Q: What is the target, and where is the site?

A: It is a bacterial DUF86 domain-containing protein. The site is mostly helical, with some loop residues, and the binder is an antibody Fv.

Target: MSSKDQLVLKKIQQHIESILRYCQGVRNFQQFQSDSMLVEATVFNLMQIGELAKVSLSDEAKAQLTAIPWPQLYGMRNRIVHGYAGVNMNIVWDTIQMDLPKLLEELQSIQSEN

Q: And this is the starting design: VH: EVQLVESGGGLVQPGGSLRLSCAASEFTFSSSAMSWVRQAPGKGLEWVSVITARGIINYADSVKGRFTISRDNSKNTLYLQMNSLRAEDTGVYYCARTSFRSFDYWGQGTLVTVSS VL: DIQMTQSPSSLSASVGDRVTITCQASQDVYDFLNWYQQKPGKAPKLLIFDATSLQTGVPSRFSASGSGTDFTFTISSLQPEDIATYYCHQLSASGATFGQGTRLEIK

Predicted structure:
């Protein structure tokens, strides 16, 4: 795995950590969607994760890291960026609650093996 | 491999209470969202409740106010406290791990029977 | 509140037949649709996630397609061990919904 790929993975991890930090104390979807600054910051970080995963991370690195569901990450980015007139806030909220904690654990596991 | 083992099922009268446990091993329990799913005899699957890694909880309308999901990450254990039980709560209760929008591992279930 | 409707409710087929089961969601679930197999007396087993992706260890005779509200699950050549009930499913942080199930039997 190249040093560029390692930097990209670290950036993805940092975006996830930021989202989870911003959402500390957010207990439900209605609270989340009512905080426009939080929503905008979260959407920005999710779009960065998708872009890094699709464009910046090499196919070789993705092939080595089979525990990470790369197609699902790309799929999420596309729903956010495909010119939809609004962001589906339920998808964003579900990603935070259902996907990001496990994804963070997988990325941290890769770094501890180095 | 991921292991989920439910316990605490049994026979209880209507209006009674029961506490289910699910012991988890071979994965990082604290990072996973966990659900309870039930199946009445001869019927389909019905989701009951979820608790996410961050502690966000939701319930099916049919159990809201009567059931309480909780987790103890230090013991790798998921719980379901069931109060005010009704005959329609009878079924096999499965513990399931959430992985990215699916239930990728299931326990073998524990039977709850609510009858007079 | 998302309703998942499967068709058919049950079917009988011969070994080697192509089997098709459909699932319709009452609203757009994108590609967040899963398929489970439940053999008699056993817990459900994940076969397909994200509408089309095979879970590790699942035989290639199983496949699925669709997105949005209309989804299809296929067994290309039915085997005796495929006797089971099959469920479609969607999941979100607010809850999950299963189809009513399709019971598959061998003639």
């Amino acid at each position: 795995m190249s040093s560029k790929d390692q930097l990209v993975l670290k950036k993805i991890q940092q975006h996830i950590e930021s989202i989870l930090r911003y959402c500390q104390g957010v207990r439900n979807f209605q609270q989340f969607q009512s905080d426009s600054m939080l929503v905008e910051a979260t959407v920005f970080n999710l779009m960065q994760i998708g872009e890094l995963a699709k464009v910046s991370l090499s196919d070789e690195a993705k092939a080595q890291l089979t525990a990470i569901p790369w197609p699902q990450l790309y799929g999420m980015r596309n729903r956010i960026v495909h010119g939809y007139a609004g962001v589906n806030m339920n998808i964003v909220w579900d990603t935070i609650q259902m996907d990001l904690p496990k994804l963070l654990e997988e990325l941290q596991s890769i770094q501890s093996e180095n | 491999e991921v292991q989920l083992v439910e316990s605490g099922g049994g026979l209880v009268q209507p209006g009674g209470s029961l506490r289910l446990s699910c012991a988890a091993s071979e994965f990082t329990f604290s990072s996973s969202a966990m659900s309870w799913v039930r199946q009445a005899p001869g019927k389909g699957l019905e989701w009951v409740s979820v608790i996410t890694a961050r502690g966000i909880i939701n319930y099916a309308d049919s159990v809201k106010g009567r059931f309480t999901i909780s987790r103890d990450n230090s013991k790798n254990t998921l719980y379901l406290q069931m109060n005010s039980l009704r005959a329609e709560d009878t079924g096999v209760y499965y513990c399931a791990r959430t992985s990215f929008r699916s239930f990728d591992y299931w326990g073998q279930g524990t039977l709850v029977t609510v009858s007079s | 509140d998302i309703q998942m409707t499967q068709s058919p409710s049950s079917l009988s087929a011969s070994v080697g037949d192509r089997v098709t089961i459909t699932c319709q969601a009452s609203q757009d679930v994108y590609d967040f649709l899963n398929w489970y197999q439940q053999k008699p007396g056993k817990a459900p087993k994940l076969l397909i996630f994200d509408a089309t992706s095979l879970q590790t260890g699942v035989p290639s005779r199983f496949s699925a397609s669709g997105s949005g509200t209309d989804f299809t699950f296929t067994i290309s050549s039915l085997q005796p061990e495929d006797i089971a009930t099959y469920y479609c499913h969607q999941l979100s942080a607010s809850g999950a919904t299963f189809g009513q199930g399709t019971r598959l039997e061998i003639k």

A: Yes. Numbering is sequential along each chain. Binder residues are labelled heavy-chain or light-chain; unlabelled residues are the target's. Nothing here is measured: all structures and outcomes are computed predictions. Each round edits the template, the best design so far.

Q: In which direction do histidines in place of light-chain Asp50 and Ser94 push binding?

A: Upward, by prediction, and this becomes the template. The first histidine keeps a hydrogen bond to Gln72 and adds packing against it and Pro71. The second replaces a glancing contact, packing on Phe29 and hydrogen-bonding to Asn90. Either could account for the gain.

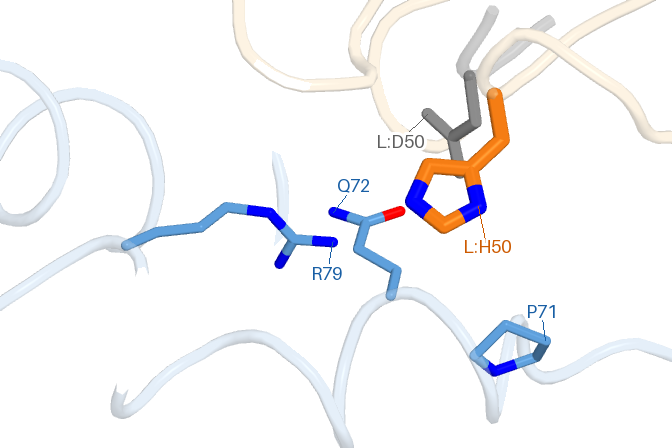
Histidine in place of light-chain Asp50 near Pro71, Gln72 and Arg79, with the old side chain gray, the new orange and target residues blue. Only one of the repeated predictions is pictured each time, with dashes for its possible hydrogen bonds; the discussion ignores those that don't recur across predictions.

Q: With tyrosines in place of heavy-chain Phe100 and light-chain Phe32, is affinity lost or gained?

A: Predicted affinity rises, and both edits are kept. In heavy-chain CDR3, the ring still packs against Pro69, Asp99, Lys102 and Leu103, while its new hydroxyl allows hydrogen bonds to Glu106 and the Leu103 backbone. The light-chain tyrosine stays on Arg79 but leaves Gln72.

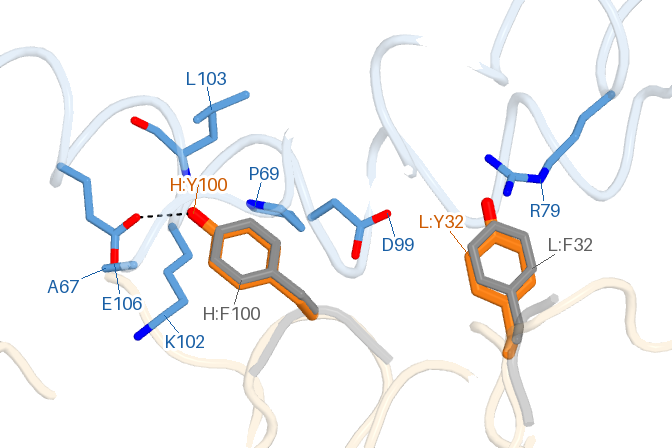
Tyrosines in place of heavy-chain Phe100 and light-chain Phe32, with Pro69, Arg79, Leu103 and Glu106.

Q: With lysine in place of heavy-chain Tyr100 and valine in place of light-chain Leu91, is the complex more or less stable?

A: Much less stable in the model. Lysine gives up the ring's packing and hydrogen bonds, the shorter valine only grazes Met98, and the binder shifts position.

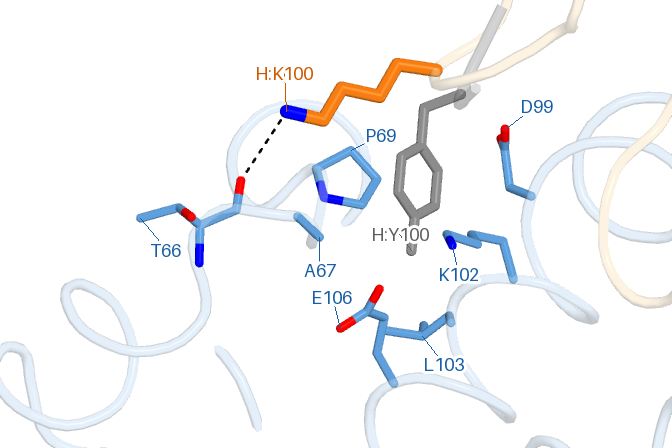
Lysine in place of heavy-chain Tyr100, with Thr66, Ala67, Pro69 and Glu106.

Q: Which way does binding move with threonines in place of heavy-chain Arg54 and Arg101, and glutamate in place of light-chain Asp31?

A: Sharply downward, by prediction. In the template, heavy-chain Arg101 forms salt bridges with Asp94 and Asp99, heavy-chain Arg54 hydrogen-bonds to the Leu20 and Cys23 backbone, and light-chain Asp31 pairs with Arg79. The variant cannot be placed reliably, so its contacts are unknown.

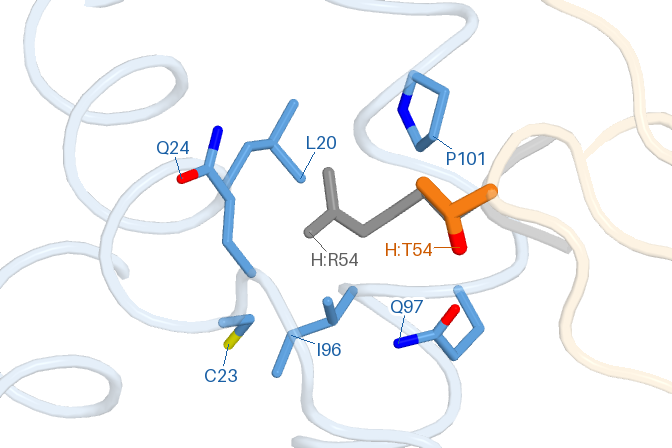
Threonine in place of heavy-chain Arg54, overlaid on the earlier pose near Leu20, Cys23 and Pro101.

Q: Do serine in place of heavy-chain Ile56 and tyrosine in place of heavy-chain Arg101 lose or gain affinity?

A: They lose heavily in the prediction, again with no dependable pose. Serine is probably too small to match isoleucine's packing on Arg27, Trp93 and Gln97, and tyrosine has no positive charge for the aspartates.

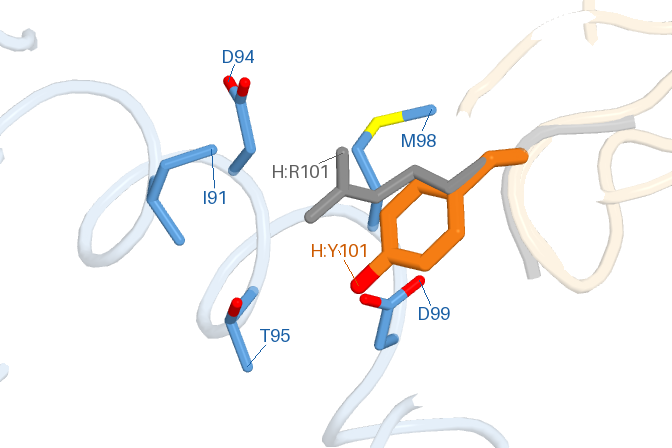
Tyrosine in place of heavy-chain Arg101, overlaid on the earlier pose near Asp94, Met98 and Asp99.

Q: How stable is the complex with lysine in place of heavy-chain Tyr100 and arginine in place of light-chain Tyr32?

A: Far less stable, as modelled. Arginine trades packing on Arg79 for a salt bridge with Asp94, but lysine finds no lasting contact. The new charge pair apparently cannot replace the two rings.

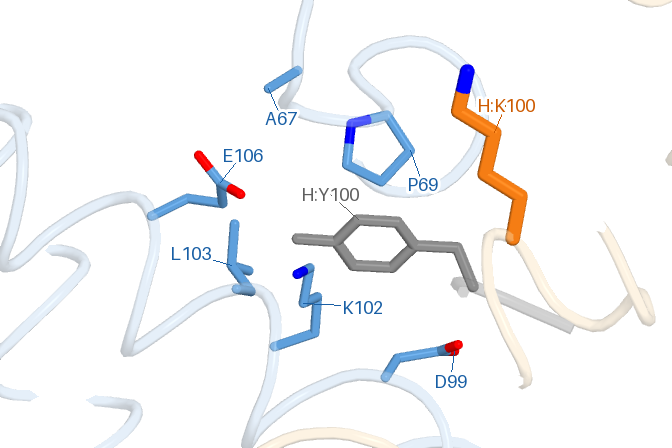
Lysine in place of heavy-chain Tyr100, with Pro69, Lys102, Leu103 and Glu106.

Q: Where do glycine in place of heavy-chain Tyr100 and tryptophan in place of light-chain Tyr30 push binding?

A: Far downward, by prediction. Glycine has no side chain to fill the tyrosine's space and merely brushes Asp99. Tryptophan adds packing on Met76 and Arg79 but loses the hydrogen bond to Asn88.

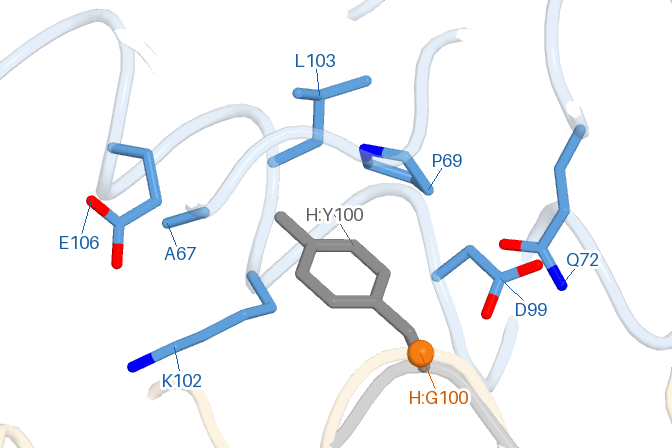
Glycine in place of heavy-chain Tyr100, with Pro69, Asp99 and Leu103.

Q: Is affinity lost or gained with glycine in place of heavy-chain Arg54 and asparagine in place of light-chain Tyr30?

A: Neither, by prediction, so the template stays. Hydrogen bonds to Leu20, Cys23 and Asn88 vanish, along with packing. The contacts don't explain this tolerance, though it suggests both side chains are dispensable.

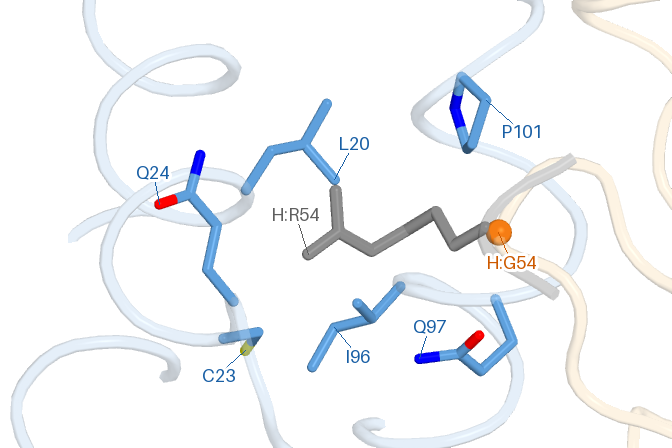
Glycine in place of heavy-chain Arg54, with Leu20, Cys23 and Pro101.

Q: Is the complex more or less stable with valine in place of heavy-chain Thr52, lysine in place of heavy-chain Tyr100 and serine in place of light-chain Leu91?

A: Much less stable in the model, with no trustworthy placement. The edits disturb packing on Gln97, the Leu103 patch and Met98 at once. Lysine is a suspect, since every variant carrying it fares badly.

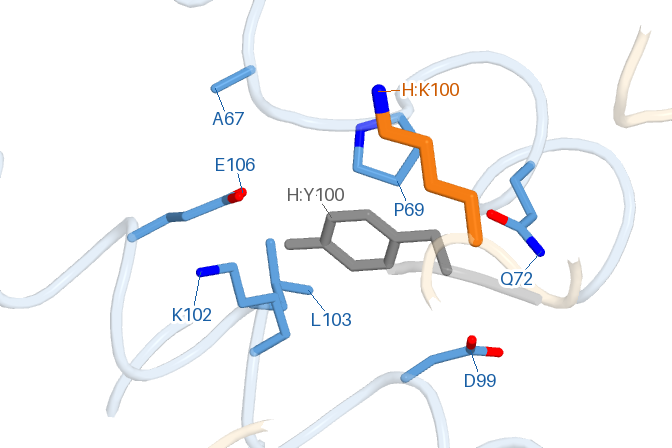
Lysine in place of heavy-chain Tyr100, with Pro69, Asp99, Leu103 and Glu106.

Q: In which direction do phenylalanine in place of heavy-chain Tyr100 and serine in place of light-chain His94 push binding?

A: Downward, by prediction. Both restore starting residues. Phenylalanine retains most ring packing but cannot hydrogen-bond to Leu103 or Glu106, and serine loses Phe29 and Asn90.

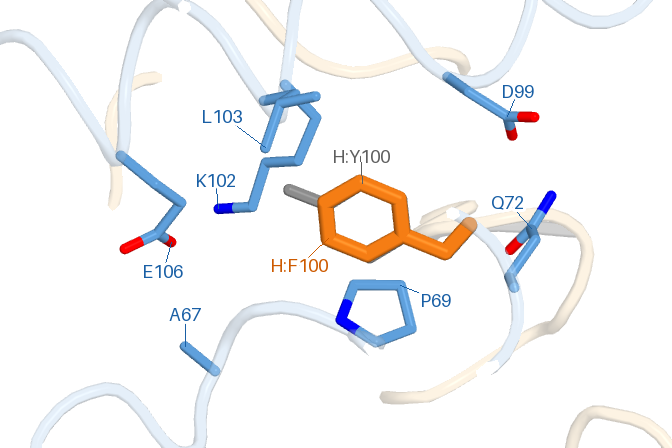
Phenylalanine in place of heavy-chain Tyr100, with Pro69, Leu103 and Glu106.

Q: What happens to affinity with aspartate in place of heavy-chain Arg54, tryptophan in place of heavy-chain Arg101 and lysine in place of light-chain Leu91?

A: Predicted affinity falls steeply. Aspartate makes no stable contact. Tryptophan hydrogen-bonds to Asp99 but forfeits both salt bridges, while lysine puts a charge beside nonpolar Met98. These two seem likelier causes, given the earlier tolerance for losing heavy-chain Arg54.

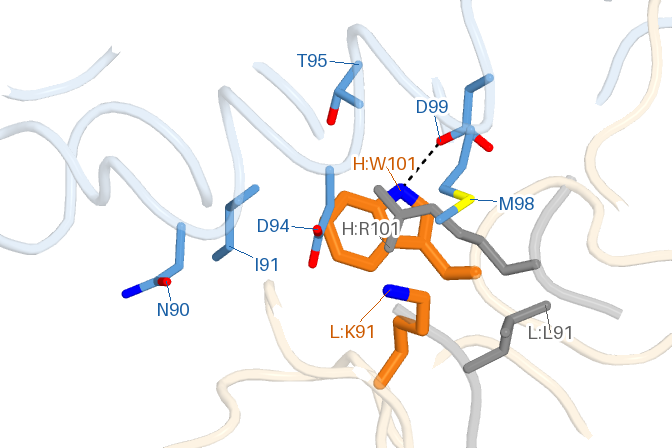
Tryptophan in place of heavy-chain Arg101 and lysine in place of light-chain Leu91, with Asp94, Met98 and Asp99.

Q: Would alanine in place of heavy-chain Thr52 and arginine in place of light-chain Tyr32 make the complex more or less stable?

A: Far less stable, as computed. Alanine preserves the Gln97 contact, but arginine sits near Arg79, where tyrosine's packing plausibly gives way to repulsion. Heavy-chain Arg101 also loses its hydrogen bond to Thr95.

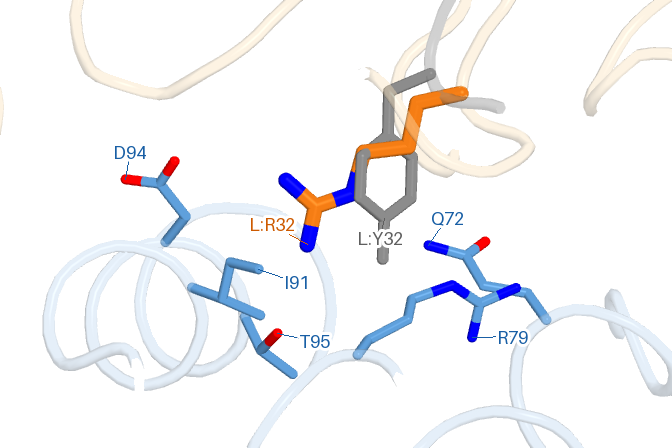
Arginine in place of light-chain Tyr32, with Gln72, Arg79 and Asp94.

Q: Which way does binding go with serine in place of heavy-chain Thr28, tryptophan in place of heavy-chain Tyr100 and aspartate in place of light-chain Ala93?

A: Steeply downward in the prediction. Serine loses the hydrogen bond to Glu105, and tryptophan packs without tyrosine's hydrogen bonds. Aspartate keeps a backbone bond to Asp94 but loses alanine's packing and may be repelled there.

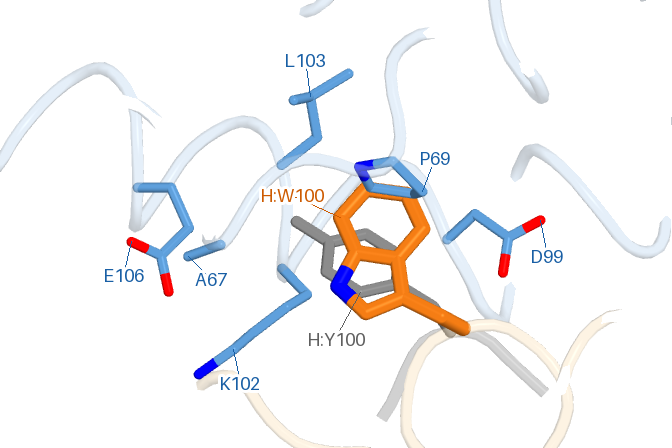
Tryptophan in place of heavy-chain Tyr100, with Pro69, Leu103 and Glu106.

Q: Do lysine in place of heavy-chain Arg97, isoleucine in place of light-chain Val29 and glycine in place of light-chain Ser92 lose or gain affinity?

A: They gain predicted affinity, and all three enter the template. Their own contacts explain little: lysine still lies near like-charged Lys102, and the others only skim the target. The benefit may be indirect, as heavy-chain Arg101 and light-chain Tyr30 now hydrogen-bond to the backbones of Ile91 and Asn88, respectively, although some other contacts disappear.

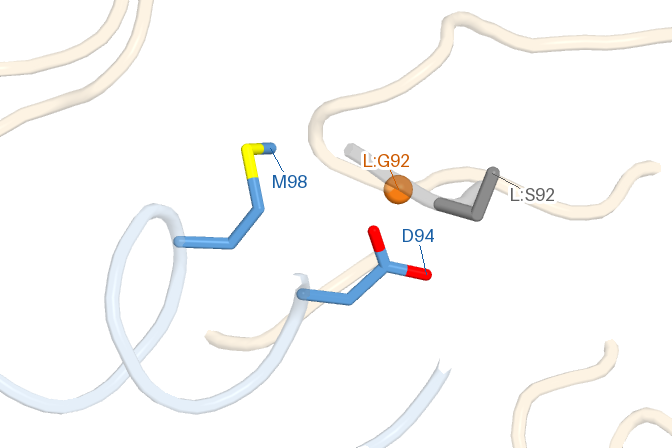
Glycine in place of light-chain Ser92, with Asp94 and Met98.

Q: How stable is the complex with leucines in place of light-chain Asp28 and Ala93, and phenylalanine in place of light-chain Tyr30?

A: Much less stable in the model. The binder moves, taking these residues from around Asn88 and Met98 to a surface including Tyr22, Phe44 and Glu51. Leucine may be too bulky for the alanine's spot, but no edit is isolated.

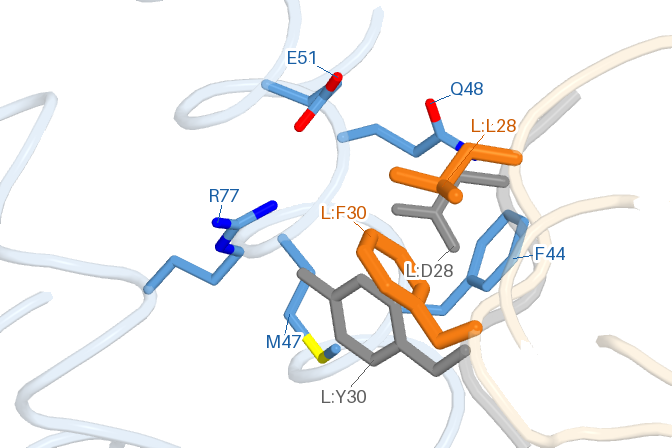
Phenylalanine in place of light-chain Tyr30 and leucine in place of light-chain Asp28, with the old binder overlaid on the new pose near Phe44, Met47, Gln48 and Glu51.

Q: Where do leucine in place of heavy-chain Thr28 and phenylalanine in place of heavy-chain Tyr100 push binding?

A: Downward, by prediction. Most packing survives, but each edit removes a hydroxyl, and the hydrogen bonds to Glu105, Glu106 and Leu103 go with them.

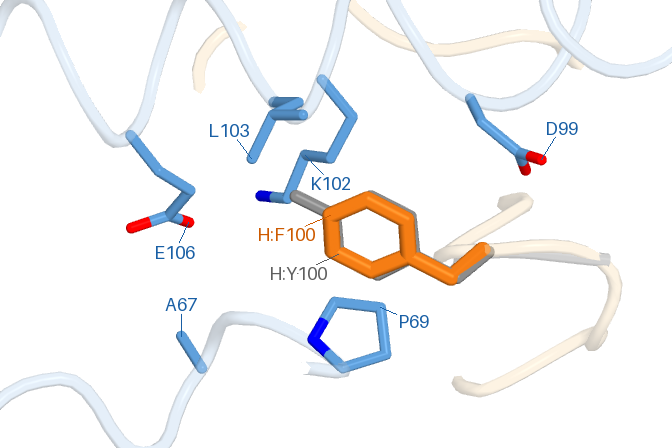
Phenylalanine in place of heavy-chain Tyr100, with Lys102, Leu103 and Glu106.

Q: Is affinity lost or gained with tyrosine in place of heavy-chain Val50 and leucine in place of light-chain His94?

A: Predicted affinity drops. Tyrosine reaches Met98 better than valine, but light-chain Ala93 loses its packing there. Leucine neither hydrogen-bonds to Asn90 nor packs on Phe29, suggesting that a polar ring fits better.

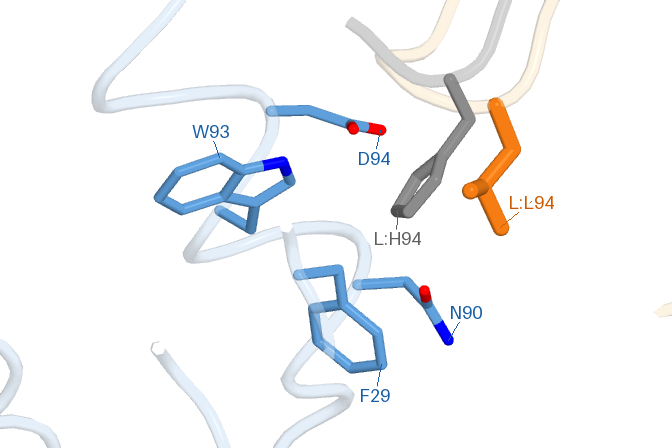
Leucine in place of light-chain His94, with Phe29 and Asn90.

Q: Would tryptophans in place of heavy-chain Ser99 and light-chain Tyr30 make the complex more or less stable?

A: Less stable, as modelled. The first reaches Ala67; the second adds Met76 and Val87 but loses the Asn88 backbone bond. Existing packing on Trp93 and Met98 slips, so the bulk may unsettle the fit.

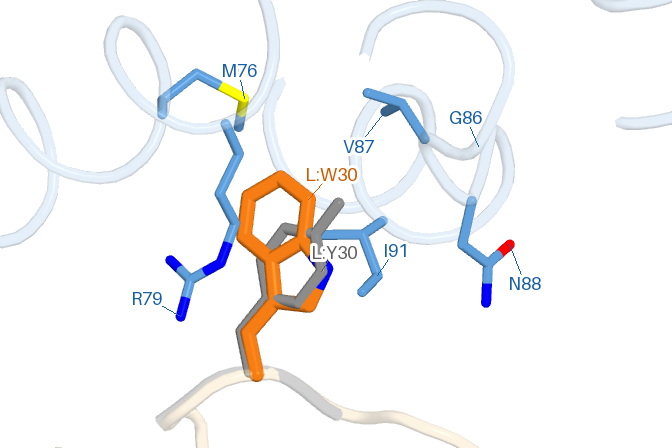
Tryptophan in place of light-chain Tyr30, with Met76, Arg79, Val87 and Asn88.

Q: Which design is best overall?

A: The template carrying heavy-chain Lys97 and Tyr100 with light-chain Ile29, Tyr32, His50, Gly92 and His94. It is predicted to bind far better than the start, with a confidently modelled interface.

Final design: VH: EVQLVESGGGLVQPGGSLRLSCAASEFTFSSSAMSWVRQAPGKGLEWVSVITARGIINYADSVKGRFTISRDNSKNTLYLQMNSLRAEDTGVYYCAKTSYRSFDYWGQGTLVTVSS VL: DIQMTQSPSSLSASVGDRVTITCQASQDIYDYLNWYQQKPGKAPKLLIFHATSLQTGVPSRFSASGSGTDFTFTISSLQPEDIATYYCHQLGAHGATFGQGTRLEIK

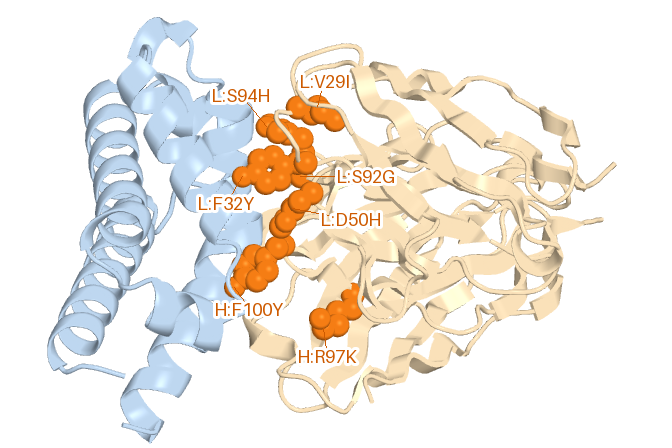
The final complex, target pale blue and binder pale orange, with side chains that differ from the start as orange spheres.

Q: What does this target want from a binder?

A: Edits always come in groups, so individual roles are inferred. The predictions favor two anchors in heavy-chain CDR3: Tyr100, combining ring packing with hydrogen bonds to Leu103 and Glu106, and Arg101, bringing positive charge to Asp94 and Asp99. Every variant replacing either falls below its template.

Around them, the predictions favor nonpolar light-chain Leu91 and small light-chain Ala93 against Met98, heavy-chain Ile56 against Trp93, and the hydroxyl of heavy-chain Thr28 toward Glu105. They also favor polar rings: light-chain His94 at Phe29 and Asn90, and light-chain His50 and Tyr32 near Gln72. Heavy-chain Arg54 and light-chain Tyr30 look less essential. They disfavor positive charge beside Arg79, new charges around Met98, and trading hydrogen bonds for bulk.